# Tuning a minibinder against a putative pyridoxamine 5'-phosphate oxidase domain

The surface this binder covers joins two stretches of the target, each part loop and part helix, with a hydrophobic patch bordered by polar side chains. The target is the pyridoxamine 5'-phosphate oxidase putative domain-containing protein from unclassified candidate division NC10.

Target sequence: MARALGNTLPDVLLARLSGRDLPARMGQAILIATTDPQGWPHPALLSYGEVVAVDARRLRLATYRSSGTSGNMRRDGTLTVCLIDEGMAYYVKTSVREKQNPMAGFPELARFEATVEMVLADQAREDLEPGARLTGGITFDPGCPLQEALQGWQAVVEGLRREA

Starting binder, 66 residues: SEEVKQRILKLFAEHGLSEESFEFFVKIYEETGDAEEVLKLLRPYFEGDEAGWEEVAALMVEYLLN

The two are predicted to dock like this:
């Protein structure tokens, strides 16, 4: 059951998306959704090296500039960010605008800024599903040496933390 | 040693790094065998605190090589 929390990020999401404790987030994925040209939900997976919260109302994202997800955001101006892990599920609905294409220093990426419009917290109702809890989120292997993965994420996050 | 690790974790916490981040740097060392590469990746988190950097760098080398 989802509960509306308003238009600002709760502290737990600010901390996770800060870009400060980035090595702790390695191998964890963020599910996002956009609307494709036919009106279907279009899911994609990002890492914590591609999404940063700069305050409780603003997220910045780096996405492949040629992707369907980037095209959807450019066209439709909406994006939902899903943060799911042990004991938590948050759905962050945003209005989104492209700010740079290509992102400075990253010729394959486009930079987007998302304004938080609504945060939903999704939790099992104790009276309907007693004891039901999320035990984990989406994880992945970067498929390359860990030092290379971290170095790449650090560079993109630093870029996103700078003002455009 | 555990004493060295706890000193590292105190410095990490002062710079916004969790114990999970520390374990990730140890894993990088386990994959690479290269303490200098670990220090290069850790350095940006200590920007603006040269004394803290010198201390944590020495402790990390001590921990990783033992």
């Amino acid at each position: 059951m989802a509960r509306a929390l308003g238009n600002t990020l709760p502290d737990v999401l600010l901390a996770r998306l800060s870009g400060r404790d980035l090595p702790a987030r390695m191998g964890q994925a963020i599910l996002i959704a956009t609307t494709d040209p036919q009106g279907w939900p279009h899911p994609a997976l990002l890492s914590y090296g591609e999404v940063v919260a700069v305050d409780a109302r603003r997220l910045r994202l780096a996405t492949y500039r040629s992707s369907g997800t980037s095209g959807n955001m450019r066209r439709d101006g909406t994006l939902t960010v899903c943060l799911i892990d042990e004991g938590m599920a948050y759905y962050v609905k945003t209005s989104v605008r492209e700010k740079q294409n290509p992102m400075a220093g990253f010729p394959e990426l486009a930079r987007f800024e998302a304004t938080v419009e609504m945060v939903l917290a999704d939790q099992a109702r104790e009276d309907l599903e007693p004891g039901a809890r999320l035990t984990g989120g989406i994880t992945f292997d970067p498929g390359c040496p860990l030092q290379e993965a971290l170095q790449g994420w650090q560079a993109v996050v630093e870029g996103l933390r700078r003002e455009a | 040693s555990e004493e060295v690790k706890q000193r590292i974790l105190k410095l990490f916490a002062e710079h916004g790094l969790s114990e999970e981040s520390f374990e990730f740097f140890v894993k990088i060392y386990e994959e690479t065998g290269d303490a200098e590469e670990v220090l290069k990746l850790l350095r940006p988190y200590f920007e603006g605190d040269e004394a803290g950097w010198e201390e944590v760098a020495a402790l990390m080398v001590e921990y990783l090589l033992n």

Every structure and effect described here comes from computational prediction, not measurement.

Target residues P23, M26, L146 and L150 form the hydrophobic patch, covered by F24, F25 and I28 of the binder's second helix. On one side, binder S18 and S21 hydrogen-bond to target D21. On the other, the binder's third helix meets target Q147, Q151 and Q154. Each candidate edits the baseline, the best design so far, and is compared with it.

## 1. E31W

Would you expect E31W to loosen the binder's hold on the target? Yes, the predicted hold loosens greatly. Binder E31, in the second helix, rests against target L146 and hydrogen-bonds to its backbone. With tryptophan, the binder cannot be placed reliably, so its contacts are unknown.

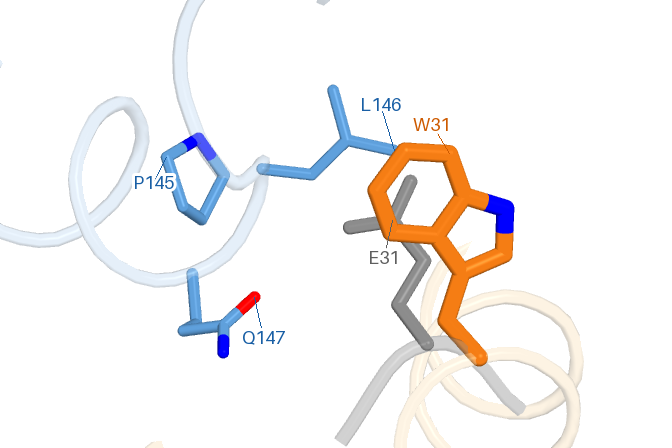
E31W beside target P145, L146 and Q147, with the old side chain gray, the new one orange and target residues blue. Dashes in these pictures mark polar contacts in a single prediction; some don't hold up in repeat predictions, and the text doesn't count them.

## 2. L41K

Does the L41K variant show enhanced affinity over the baseline? No, predicted affinity is diminished. In the binder's third helix, L41 touches target Q147, L150 and Q151, and its backbone hydrogen-bonds to Q154. Lysine keeps only Q147 and Q151, plausibly because a charged chain suits L150 poorly.

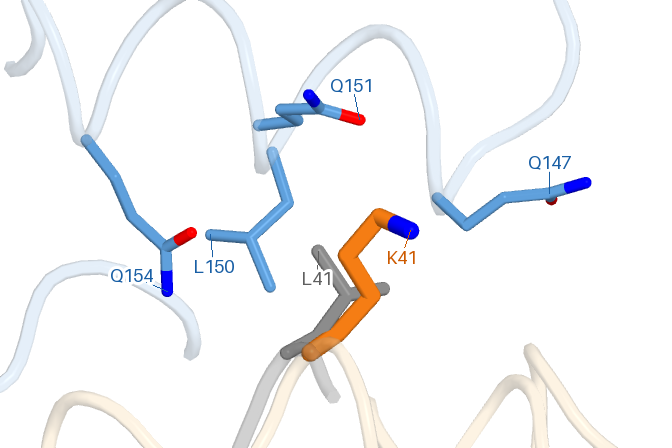
L41K with target Q147, L150, Q151 and Q154.

## 3. E31P

Gain, loss or no change from E31P? A predicted loss. Proline gives up glutamate's hold on target L146, and binder F25 parts from target L150. Lacking a backbone NH, proline may also disturb the helix.

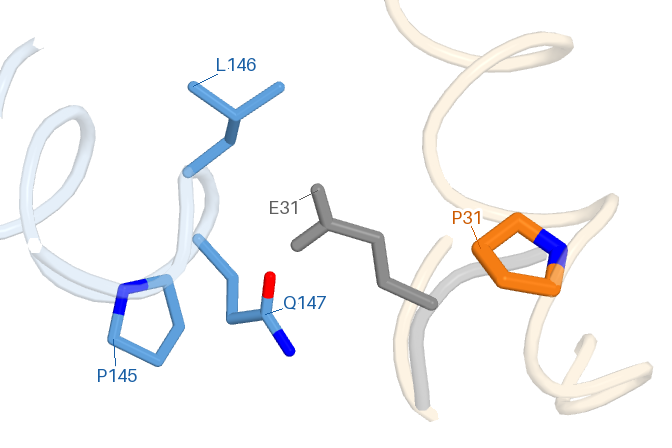
E31P with target P145, L146 and Q147.

## 4. E31R

Would you expect E31R to loosen the hold? Yes, it loosens in the model. Arginine still touches target L146 but misses the hydrogen bond, and binder I28 loses target Q147. The backbone here probably prefers a hydrogen-bond acceptor, whereas arginine is a donor.

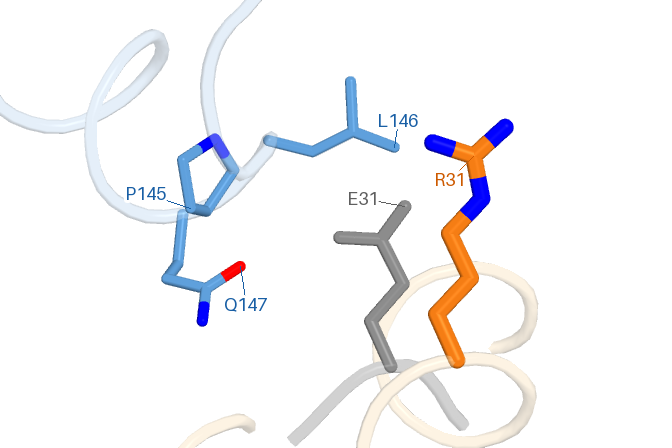
E31R with target P145, L146 and Q147.

## 5. G16K

Does G16K enhance affinity over the baseline? Yes, predicted affinity is enhanced. Both glycine and lysine in this binder loop only graze target R20 and D21, so the contacts do not explain the gain. G16K joins the baseline.

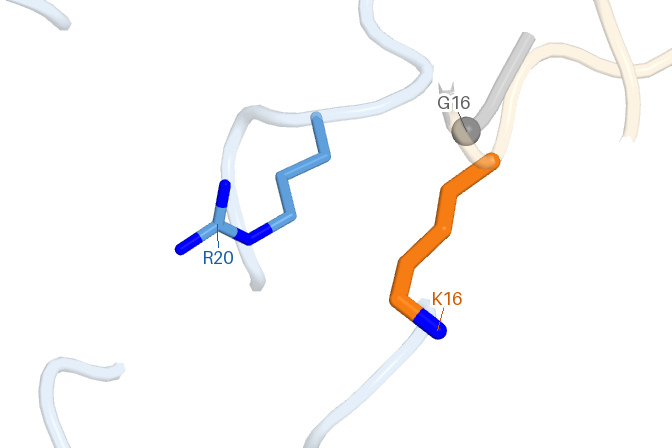
G16K near target R20.

## 6. S18R

Gain, loss or no change from S18R? A large predicted loss. Binder loop residue S18 hydrogen-bonds to target D21 through both backbone and side chain. Arginine yields no dependable model of the complex, perhaps because it is too long for that close pairing.

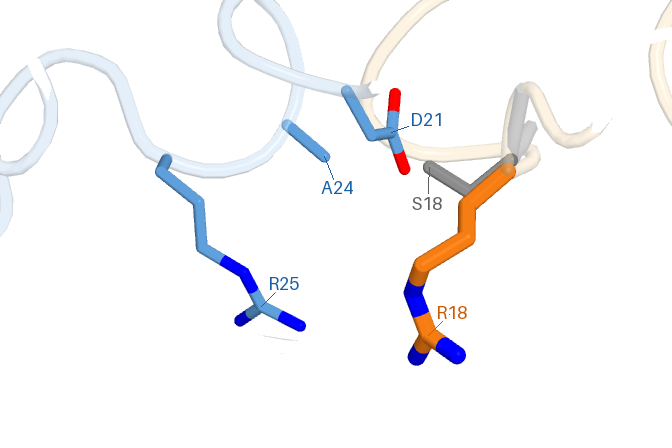
S18R with target D21, A24 and R25.

## 7. L17M

Would you expect L17M to loosen the hold? No, it is predicted to tighten it. Leucine in the binder loop brushes target R20, D21 and P23, and methionine brushes just R20 and D21, leaving the cause unclear. The baseline becomes G16K/L17M.

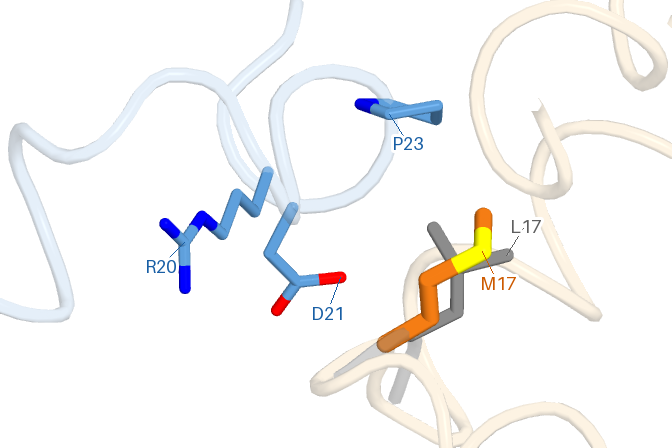
L17M with target R20, D21 and P23.

## 8. I28W

Does the I28W variant show enhanced affinity? No, computed affinity is sharply diminished. Binder I28 lies against target L146 and Q147, while tryptophan reaches only L146. Binder F24 and F25 lose target L150, and binder E31 loses its hydrogen bond, suggesting that the bulky ring displaces the second helix. A new salt bridge from binder E20 to target R25 and a hydrogen bond from binder E37 to target Q147 do not compensate.

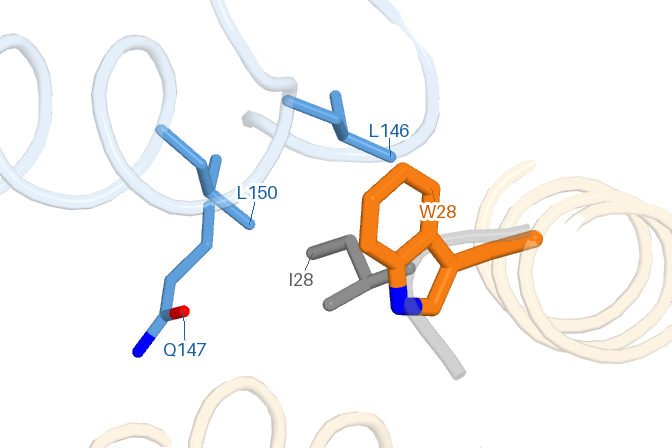
I28W with target L146, Q147 and L150.

## 9. K40I

Gain, loss or no change from K40I? Essentially no predicted change. K40, in the binder's third helix, only skims target Q151, and isoleucine makes no lasting contact, so little seems to be at stake. The baseline keeps lysine.

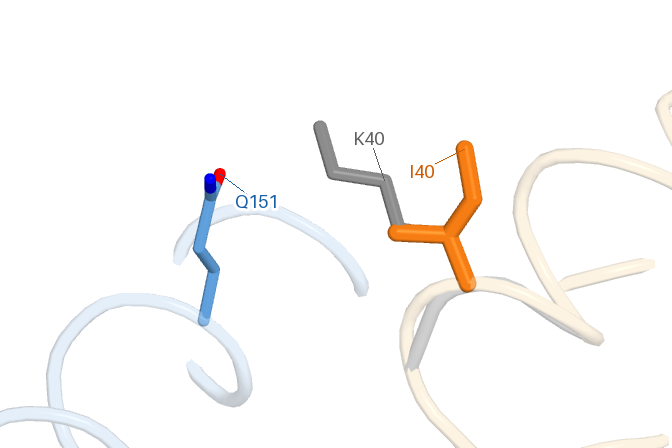
K40I near target Q151.

## 10. S21I

Would you expect S21I to loosen the hold? Yes, the modelled hold is far looser. S21, in the binder's second helix, sits against target P23 and hydrogen-bonds to target D21 and the A24 backbone. Isoleucine has no hydroxyl for such bonds, and no reliable binding arrangement emerges.

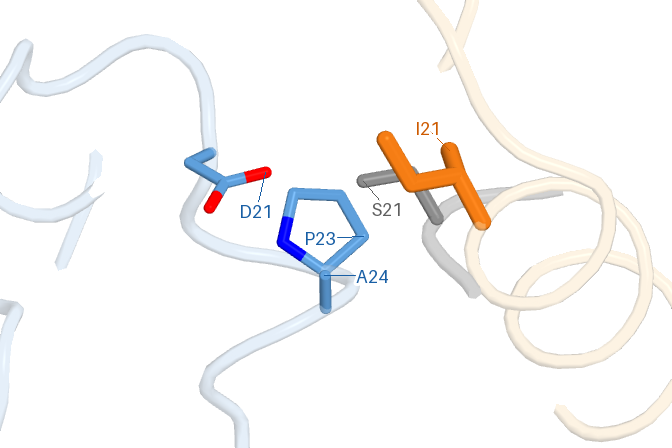
S21I with target D21, P23 and A24.

## 11. S21H

Does S21H enhance affinity over the baseline? No, predicted affinity is greatly diminished. Serine's bonds to target D21 and A24 again give way to an uncertain complex. Since histidine can hydrogen-bond, the site probably needs small size as well as polarity.

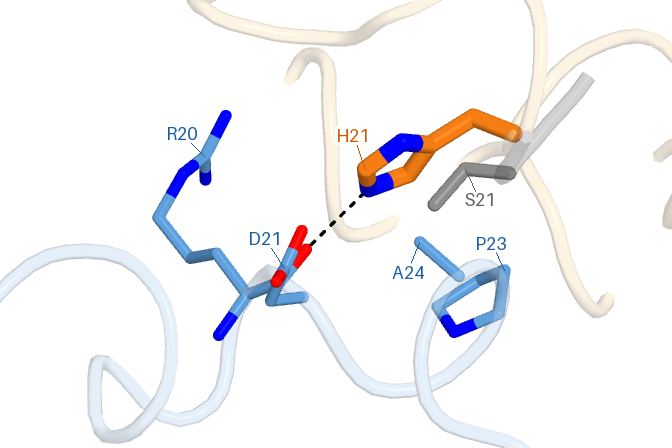
S21H with target R20, D21, P23 and A24.

## 12. K16Q

Gain, loss or no change from K16Q? No appreciable change is predicted. Glutamine in the binder loop hydrogen-bonds to target R20, which lysine hardly reaches. A bond at the rim may do little more than replace one to water. K16 stays in the baseline.

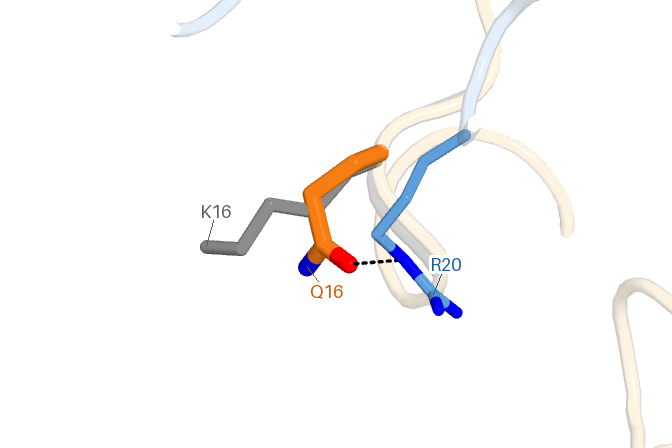
K16Q near target R20.

## 13. F24Y

Would you expect F24Y to loosen the hold? No, the predicted hold is about the same. Binder F24 covers target P23, M26, L146 and L150, and tyrosine trades L150 for A24. Binder I28 picks up L150 and binder E37 hydrogen-bonds to target Q147, so the shifts may balance. The edit is not kept.

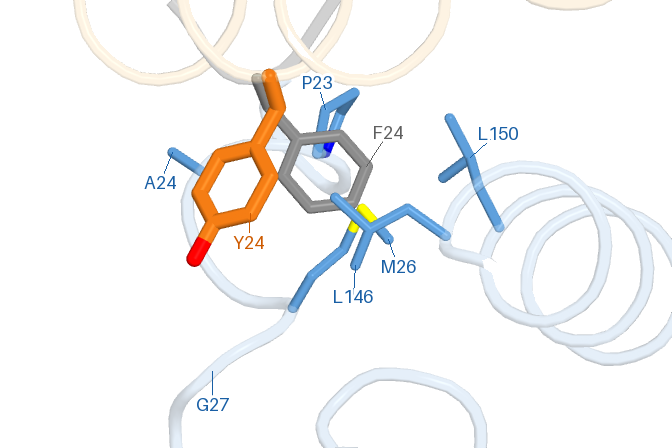
F24Y with target P23, A24, M26, G27, L146 and L150.

## 14. F24W

Does the F24W variant show enhanced affinity? No, computed affinity is comparable. Tryptophan leaves target L150 and adds target A24 and G27, while binder I28 takes up L150 and binder S21 settles against A24. There appears to be room for a larger ring but no reward, and the baseline keeps F24.

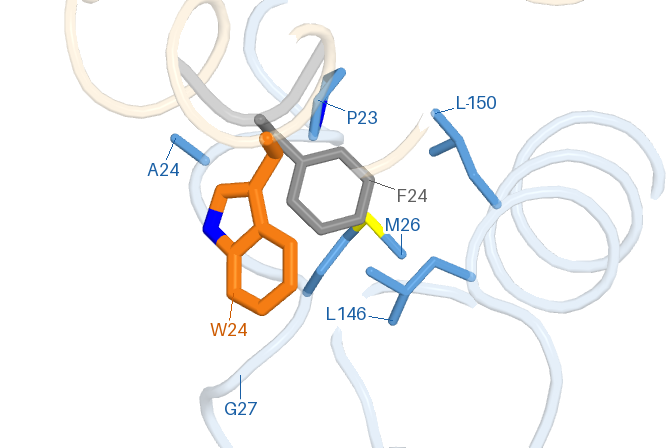
F24W with target P23, A24, M26, G27, L146 and L150.

## 15. E31V

Gain, loss or no change from E31V? A predicted loss. Valine makes no consistent contact where glutamate meets target L146, and binder I28 loses L146 too. Like the other replacements here, valine lacks the carboxylate that seems to suit the target backbone.

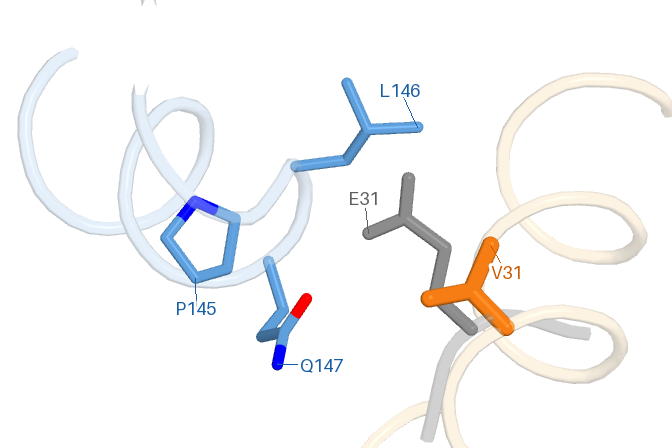
E31V with target P145, L146 and Q147.

## 16. E37L

Would you expect E37L to loosen the hold? Yes, it is predicted to loosen. In the binder's third helix, leucine touches target Q147 as glutamate does. However, target L146 loses its contact with binder I28 and its hydrogen bond with binder E31, so the cost may be indirect.

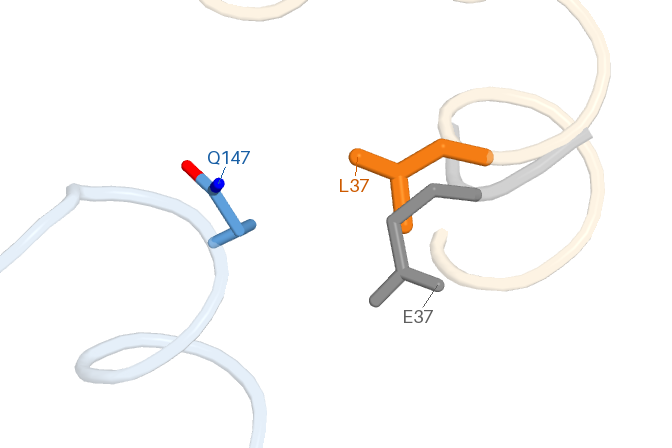
E37L beside target Q147.

## 17. L41F

Does L41F enhance affinity over the baseline? No, modelled affinity falls steeply. Phenylalanine keeps target Q147 and Q151 but drops L150 and the bond to Q154. Binder I28, E37 and Y45 also lose target L146, Q147 and R20, respectively. With both lysine and phenylalanine missing L150, leucine's shape probably matters alongside its hydrophobicity.

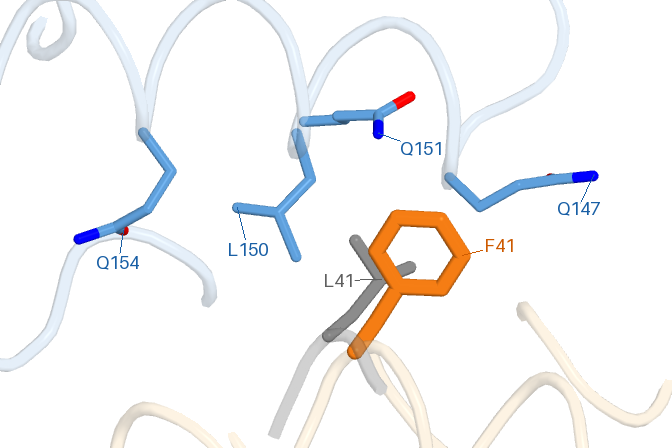
L41F with target Q147, L150, Q151 and Q154.

## 18. F24L

Gain, loss or no change from F24L? A predicted gain. Leucine retains target P23, M26 and L146 while giving up L150, and binder E37 gains a hydrogen bond to target Q147. That bond also appears with F24Y, without benefit, so the smaller side chain may simply seat better. F24L joins the baseline.

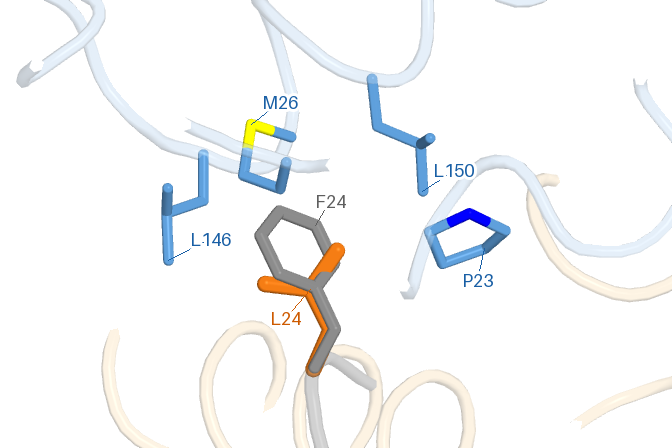
F24L with target P23, M26, L146 and L150.

## What this target wants from a binder

The best candidate overall is G16K/L17M/F24L. It is predicted to bind far better than the starting design, and its interface is modelled with confidence.

Final sequence: SEEVKQRILKLFAEHKMSEESFELFVKIYEETGDAEEVLKLLRPYFEGDEAGWEEVAALMVEYLLN

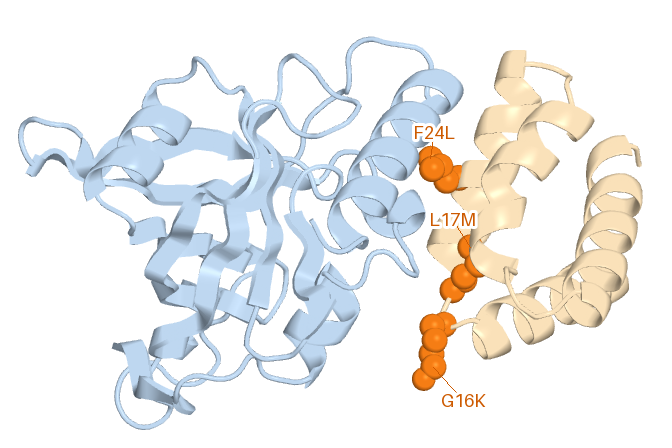
The whole final complex, with the target pale blue, the binder pale orange and the G16K/L17M/F24L side chains as orange spheres.

The predictions favor small hydrogen-bonding serines at binder positions 18 and 21, facing target D21. Over the hydrophobic patch they favor medium-sized aliphatic side chains: binder L24, I28 and L41. Aromatic rings are tolerated at 24, though leucine does better. Binder F25 and Y45 also sit in the interface, but no candidate tests them.

Near target L146 and Q147, glutamate is preferred at binder 31 and 37 over every replacement tried. In the final model, binder E37 hydrogen-bonds to Q147 while E31 only rests against L146, so E31's earlier hydrogen bond may not be its whole value. In the binder loop, lysine or glutamine at 16 and methionine at 17 are favored for reasons the contacts leave open.

The predictions argue against enlarging the two serines, placing bulky rings at binder 28 or 41, putting lysine at 41, or removing the carboxylate at 31 or 37.